Designing a nanobody against a Mor transcription activator domain

The target is a Mor transcription activator domain-containing protein from Bacillota; the sequence used may be just one domain of it.

Target sequence: MKTKAQDILPKELLLALQEYVQGESIYIPKREGRREWGVKSGNRAYYDQRNQQIRALFQEGTKIETLADTFCLSIETIKKIVYRRN

Starting nanobody (VHH): EVQLQASGGGLVQPGGSLRLSCAASGIISSFDIMSWYRQAPGKQREVVATINSRGSTAYQDSVEGRFTISRDMAKNTVYLQMNSLKPEDTAVYFCNALISAGIGGPYWGQGTQVTVSS

Predicted structure:
């Protein structure tokens, strides 16, 4: 679907957007009423680093059972973390 | 605010030992995870050892059996005892804390240099 911004946005809003981006495509995500800027940012960073540590230790030889005990997670959760390729 | 202070680095000969300390201060009562990382020149920072609030530990293979992570809960301090040091252990060592889910980390300390050379 190709819709020009000038066809769907008020002129004042289009002009404001053009201060940041012109002549390019941008993605505007659907609104999810519960996800606001800054909410749960600390939670994401915590879990991202925890999972990165788990993956790094696994790649460096630490056994899944040891990781489960150290990070207080089920063996199944550790497997999901370390066997995800991304 | 949480502050981490690492100390104990130095210059040692191969086969020598060092003990690193990482003291945590600020508004914290416990940690979920505390870890030591290291970064050698030109390399990415890597996790070396990890300890949880119950004392369970995990180590990178290359240091297991030579390094021991431990903690003193009363002092909010984590130690890394490094024995049988090798030139490849030369790096800046950093401590890191994950305090709790929610707003509790990650927090990083300043590094301490460890140099192993003859």

The site is mostly helical, running from target G42 to C72, with G61, T62 and C72 in loops. Residues are numbered sequentially along each chain, not by an antibody scheme. Every structure and binding effect here is computed, not measured. Each candidate is made from, and compared with, the best design so far, called the working design.

1. Q: Binder I33 in CDR1 rests on target F71, and binder P106 in CDR3 on target A45 and Q49. Following I33Y/P106H, how does predicted binding compare with the starting design's?

A: It is far worse, and the starting design stays. No reliable pose emerges. Two larger aromatic side chains may crowd the interface, but neither can be blamed individually.

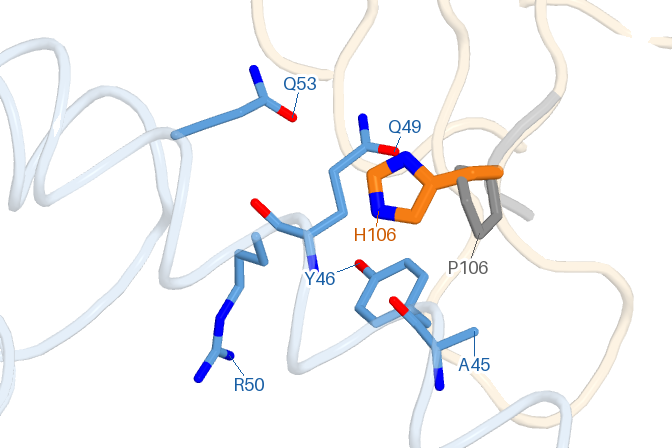
P106H overlaid on the earlier pose near target A45, Y46, Q49, R50 and Q53, with the old side chain gray, the new one orange and target residues blue. Dashes in these pictures mark polar contacts in a single prediction; the description keeps to bonds found in a majority of the models.

2. Q: Binder N52 in CDR2 hydrogen-bonds to the backbone of target D69 and T70 and lies against T70. How is predicted binding affected by N52L?

A: Negatively, so the replacement is dropped. The model cannot place this candidate with confidence. Leucine is close to asparagine in size but lacks its amide, so the loss of those hydrogen bonds is the likely cause.

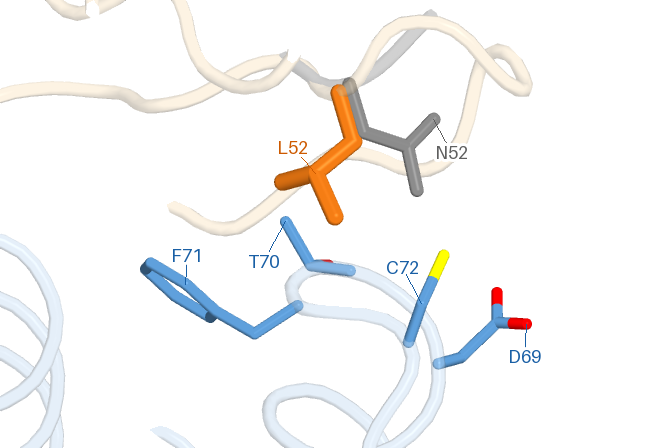
N52L overlaid on the earlier pose, with target D69, T70, F71 and C72.

3. Q: Binder G102 in CDR3 hydrogen-bonds through its backbone to target N43. Does G102Q enhance modelled binding?

A: Yes, it does, and this becomes the working design. Q102 only grazes target N43, but other contacts shift. Binder Y37 gains a hydrogen bond to target Q49, binder N96 switches its bond from Q49 to Q53, and binder G105 forms a backbone-to-backbone bond with target Y46. Binder E46 also loses its closeness to the like-charged target E60. Replacing flexible glycine may help by reseating the loop.

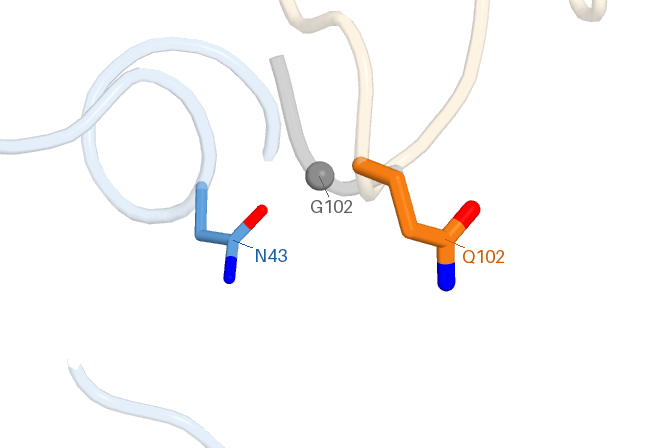
G102Q beside target N43, with the previous binder overlaid on the new pose.

4. Q: Binder S35 in CDR1 hydrogen-bonds to target Q53, while binder I99 in CDR3 brushes target Y46. Would S35N/I99K be predicted to bind less well than the working design?

A: Yes, much less well, and it is set aside. N35 scarcely reaches target Q53, and K99 still only brushes Y46. Binder V47 gains packing on Q53, but the new hydrogen bonds from binder N96 and G105 vanish. Asparagine may fit poorly where serine sat, although the added lysine could also be responsible.

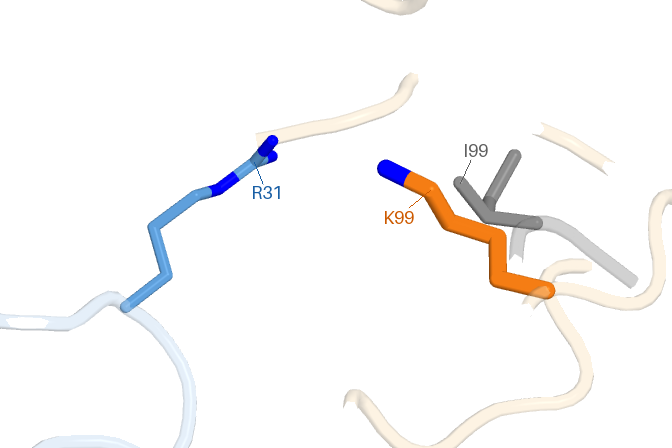
I99K and target R31, with the previous binder overlaid on the new pose.

5. Q: Binder I33 now sits against target T70 and F71, and binder S56 in CDR2 touches and hydrogen-bonds to target D69. Is I33T/S56N expected to increase affinity?

A: Yes, an increase is expected, and both replacements are kept. T33 stays on target F71 and N56 on D69, but the T70 contact, the D69 hydrogen bond and binder N96's bond to target Q53 all go. Threonine keeps isoleucine's branched shape in a smaller form, yet the contacts do not explain the gain or show which replacement earns it.

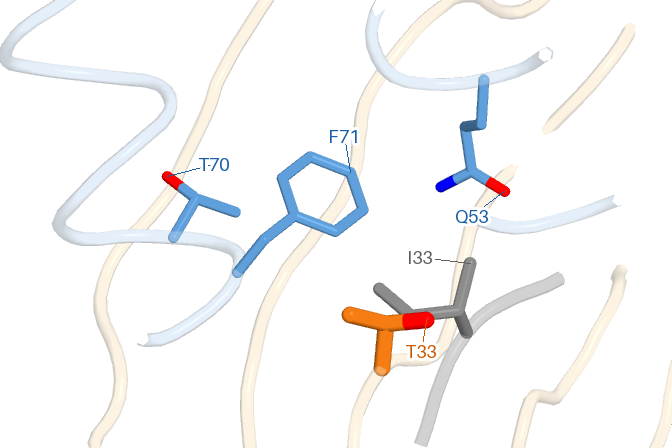
I33T with target Q53, T70 and F71.

6. Q: In the binder's CDR3, A101 nestles against target Y46 and Y47, and G104 lightly touches Y46. Plainly put, does A101S/G104E help or harm predicted binding?

A: It harms it greatly, and neither replacement is kept. The pose becomes uncertain. Serine may suit the aromatic rings less well than alanine, or glutamate may impose unwelcome charge and stiffness on the loop.

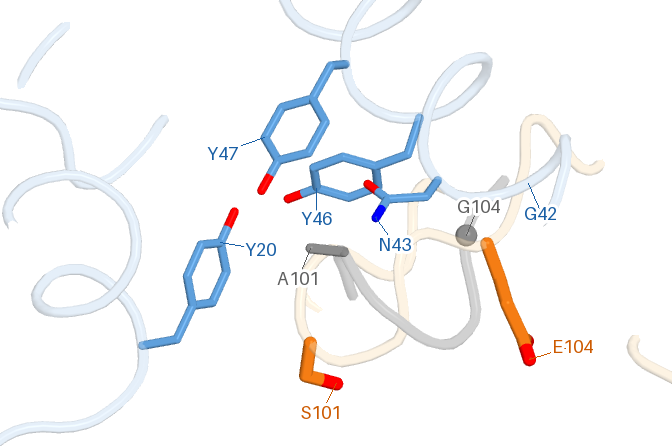
A101S/G104E overlaid on the earlier pose, with target Y20, G42, N43, Y46 and Y47.

7. Q: Binder T57 in CDR2 makes a backbone hydrogen bond to target T70, and binder S100 in CDR3 skims target Y46. Following T57I/S100D, how does modelled binding compare with the working design's?

A: It is much worse, so the pair is discarded. I57 loses the bond and makes only glancing contact with target T66 and T70, while D100 still skims Y46. A side chain can shift its own backbone, which may have happened at 57, but the new charge at 100 cannot be excluded as the cause.

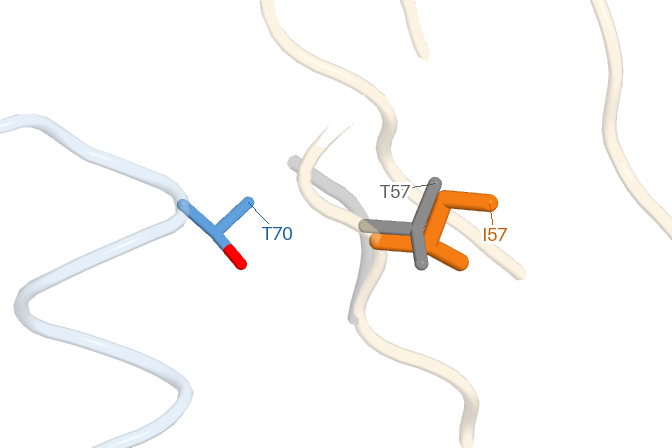
T57I beside target T70.

8. Q: In CDR3, binder N96 is now in faint contact with target Q49 and Q53, and binder I103 has no lasting target contact. How is predicted binding affected by N96H/I103P?

A: Very negatively, and the working design stands. No convincing complex is modelled. Histidine could crowd the two target glutamines, or proline could distort the loop; this pair cannot tell the two apart.

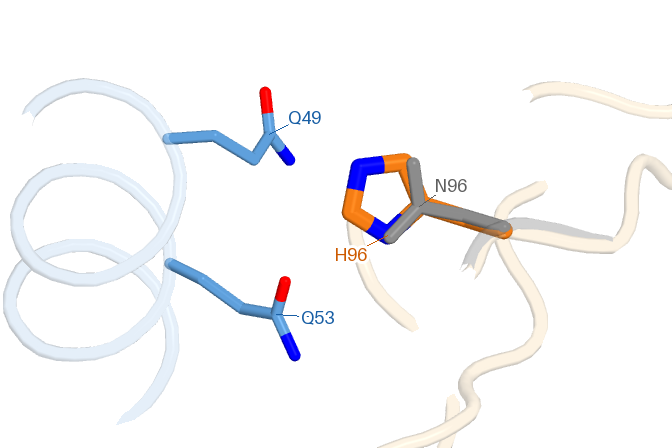
N96H overlaid on the earlier pose, with target Q49 and Q53.

9. Q: Binder I99 has only marginal contact with target Y46. Does I99M enhance predicted binding?

A: No, it reduces it, and isoleucine stays. M99 is equally marginal against Y46, so the contacts offer no explanation. Branched isoleucine may support the loop's shape better than flexible methionine.

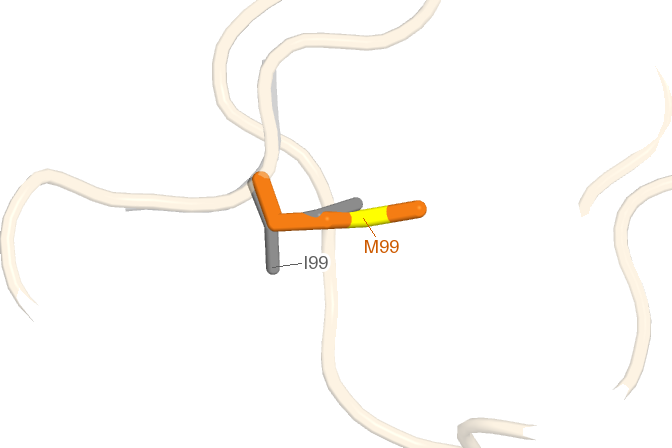
I99M, with no target residue near enough to be drawn.

10. Q: Binder I103 makes no persistent contact with the target. Would I103P alone be predicted to bind less well than the working design?

A: Yes, far less well, and it is rejected. P103 makes no stable contact either, but binder A101 leaves target Y46 and Y47 while binder S100 settles on Y46. Proline restricts the backbone and removes its amide hydrogen, so it probably reshapes CDR3. That could account for candidate 8, though it does not clear N96H.

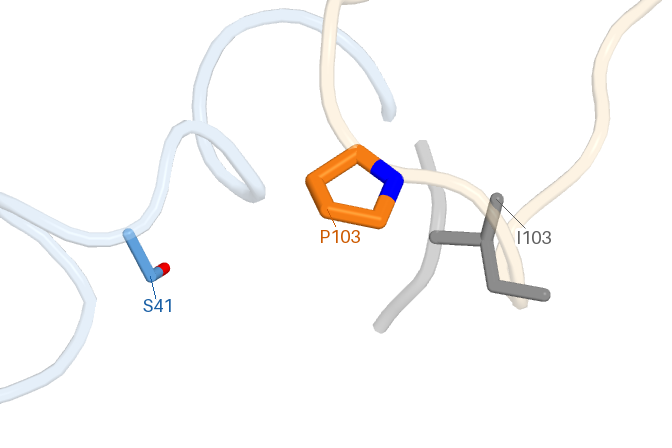
I103P with target S41.

11. Q: Binder N96 grazes target Q49 and Q53, and binder G104 grazes target Y46. Is N96H/G104E expected to increase affinity?

A: No; a large decrease is expected, and the pair is dropped. There is no dependable pose to inspect. Both replacements have appeared in other unfavorable pairs, but never alone, so added bulk at 96 and added charge at 104 both remain suspects.

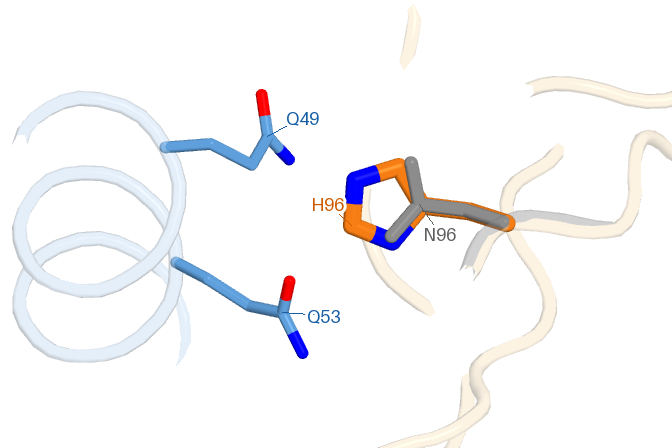
N96H overlaid on the earlier pose, beside target Q49 and Q53.

12. Q: Binder A101 lies against target Y46 and Y47, and binder P106 against target A45 and Q49. In plain terms, does A101S/P106N help or harm modelled binding?

A: It harms it badly, and the working design is unchanged. N106 keeps proline's contacts, whereas S101 has no consistent hold on the target. Losing alanine's nonpolar contact with the tyrosines is a plausible reason, but asparagine's share is unknown.

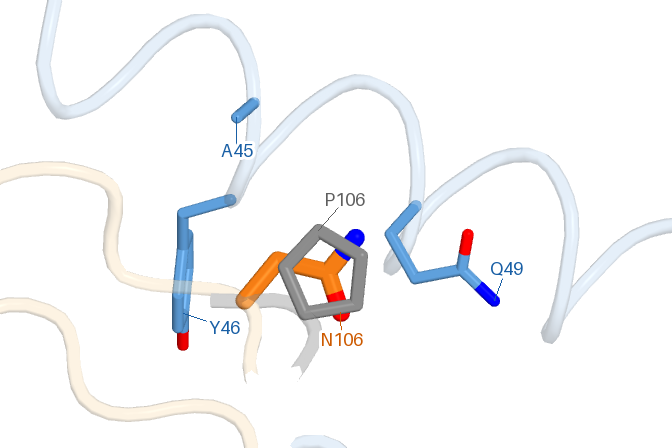
P106N with target A45, Y46 and Q49.

13. Q: Binder Y59 in CDR2 hydrogen-bonds through its backbone to target T62, and binder P106 rests on target A45 and Q49. Following Y59M/P106T, how does predicted binding compare with the working design's?

A: It is better, and this becomes the working design. M59 keeps the backbone bond, which needs no aromatic ring, and compact T106 keeps both of proline's contacts. Binder S100 moves onto target Y46 as binder A101 leaves Y46 and Y47. The same exchange accompanied a loss in candidate 10, so it does not explain the gain, and neither replacement can take sole credit.

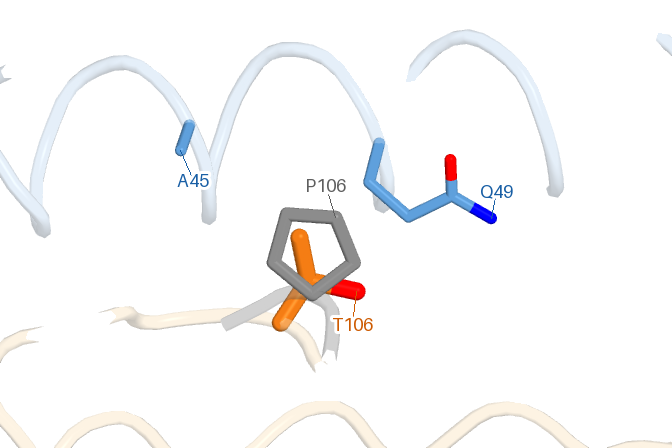
P106T with target A45 and Q49.

14. Q: Binder T50 in CDR2 hydrogen-bonds to target Q53 and touches target T70, while binder I99 just reaches target Y46. How is predicted binding affected by T50L/I99V?

A: Very negatively, so neither is adopted. The model finds no trustworthy pose. Leucine adds bulk and removes the hydroxyl that could bond to Q53, a likely cost, though valine at 99 may contribute.

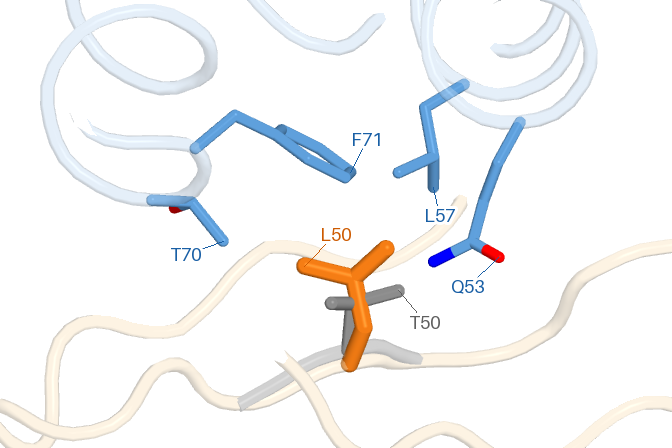
T50L overlaid on the earlier pose, with target Q53, L57, T70 and F71.

15. Q: Binder S35 hydrogen-bonds to target Q53, and binder N96 now leans on target Q49. Does S35T/N96L enhance modelled binding?

A: No, it reduces it sharply, and the pair is set aside. T35 keeps the bond and adds packing on Q53, and L96 stays on Q49. Binder V47 and D61 gain contact with target Q53 and E60 respectively, and binder T50 shifts from target T70 to F71. However, binder S100 leaves target Y46 and binder T106 leaves Q49. Extra bulk beside the glutamines may displace CDR3, even with the local contacts intact.

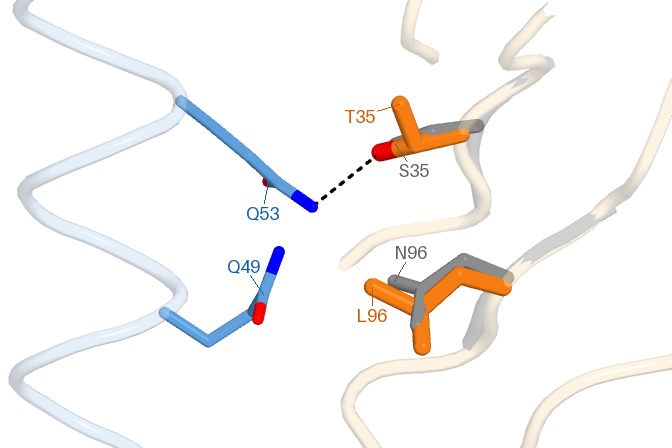
S35T/N96L near target Q49 and Q53, with the previous binder overlaid on the new pose.

16. Q: Binder G104 now brushes target G42 and A45. Would G104Y be predicted to bind less well than the working design?

A: Yes, less well, so glycine stays. Y104 packs against target N43, but an extra contact is not enough. The loop may need glycine's small size or backbone freedom, which would also fit both candidates carrying G104E.

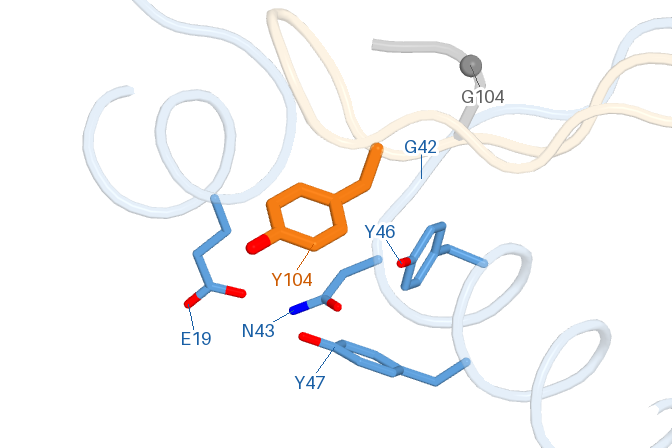
G104Y near target E19, G42, N43, Y46 and Y47, with the previous binder overlaid on the new pose.

17. Q: Binder A58 in CDR2 sits against target T70. Is A58D expected to increase affinity?

A: No; a large decrease is expected, and alanine is retained. The binder can no longer be placed reliably. Aspartate probably forces a larger, charged group into a snug spot suited to a methyl group.

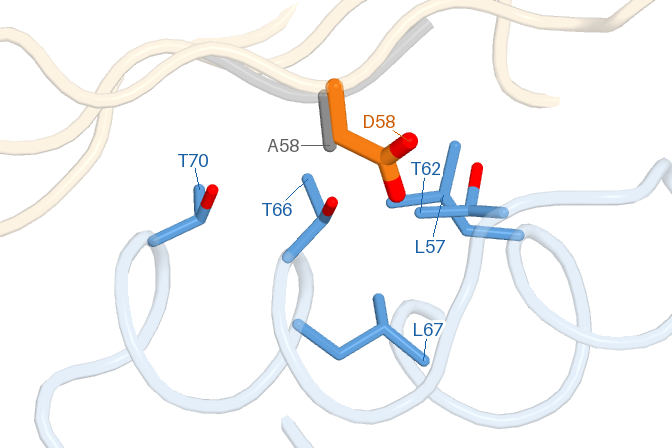
A58D overlaid on the earlier pose, with target L57, T62, T66, L67 and T70.

18. Q: Binder N52 touches target T70 and hydrogen-bonds to the D69 and T70 backbone, while binder T106 rests on target A45 and Q49. Simply put, does N52K/T106M help or harm predicted binding?

A: It harms it severely, and both are dropped. No credible pose results. Although target D69 is acidic, long lysine probably cannot reproduce asparagine's short-range backbone bonds, in keeping with N52L. Methionine at 106 may add to the loss.

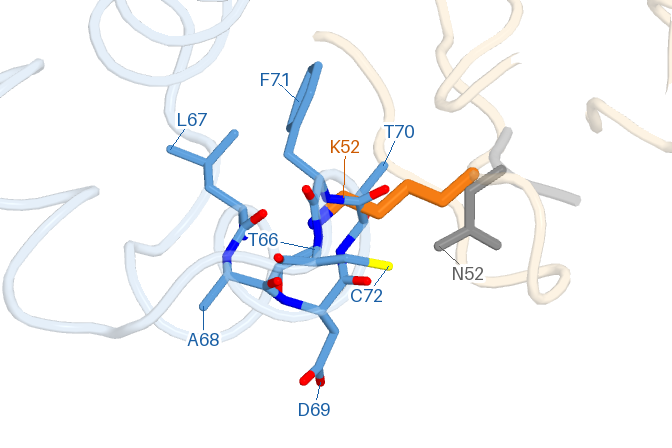
N52K overlaid on the earlier pose, with target T66 through C72.

The best design overall is candidate 13, carrying I33T/S56N/Y59M/G102Q/P106T. It is predicted to bind far better than the starting nanobody, with moderate confidence in the modelled interface.

Final sequence: EVQLQASGGGLVQPGGSLRLSCAASGIISSFDTMSWYRQAPGKQREVVATINSRGNTAMQDSVEGRFTISRDMAKNTVYLQMNSLKPEDTAVYFCNALISAQIGGTYWGQGTQVTVSS

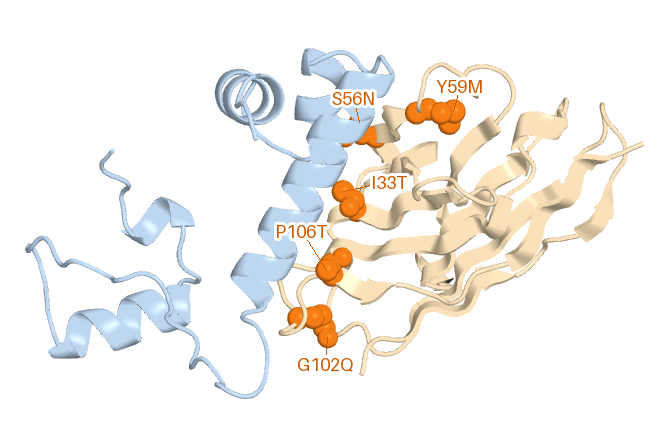
The final complex, with the target pale blue, the binder pale orange and side chains that differ from the start as orange spheres.

What does this target want from a binder? Around target Q53, the predictions favor hydroxyl-bearing partners: binder S35, T50 and Y37, the last also bonding to target Q49. Around target D69 to F71, they favor a short amide at binder 52, small nonpolar alanine at 58 and the backbone bond from T57. Binder T33 and N56 also sit here, though their benefit is seen only jointly, as is that of M59 and T106.

Along target A45 to R50, binder D32, N96, L98, S100 and T106 carry the interface, while binder V47 covers target A56 and L57, and binder M59, Q60 and D61 meet target E60 to T62. Of these, D32, V47, L98, Q60 and D61 are never varied, so their ideal side chains remain open.

Within CDR3, the predictions favor Q102 and keeping I99, I103 and G104, which seem to matter through loop shape more than direct contact. They argue against leucine at 52, aspartate at 58, methionine at 99, proline at 103 and tyrosine at 104. Less certainly, since the evidence comes from paired replacements, they also disfavor larger side chains at binder 35, 50 and 96.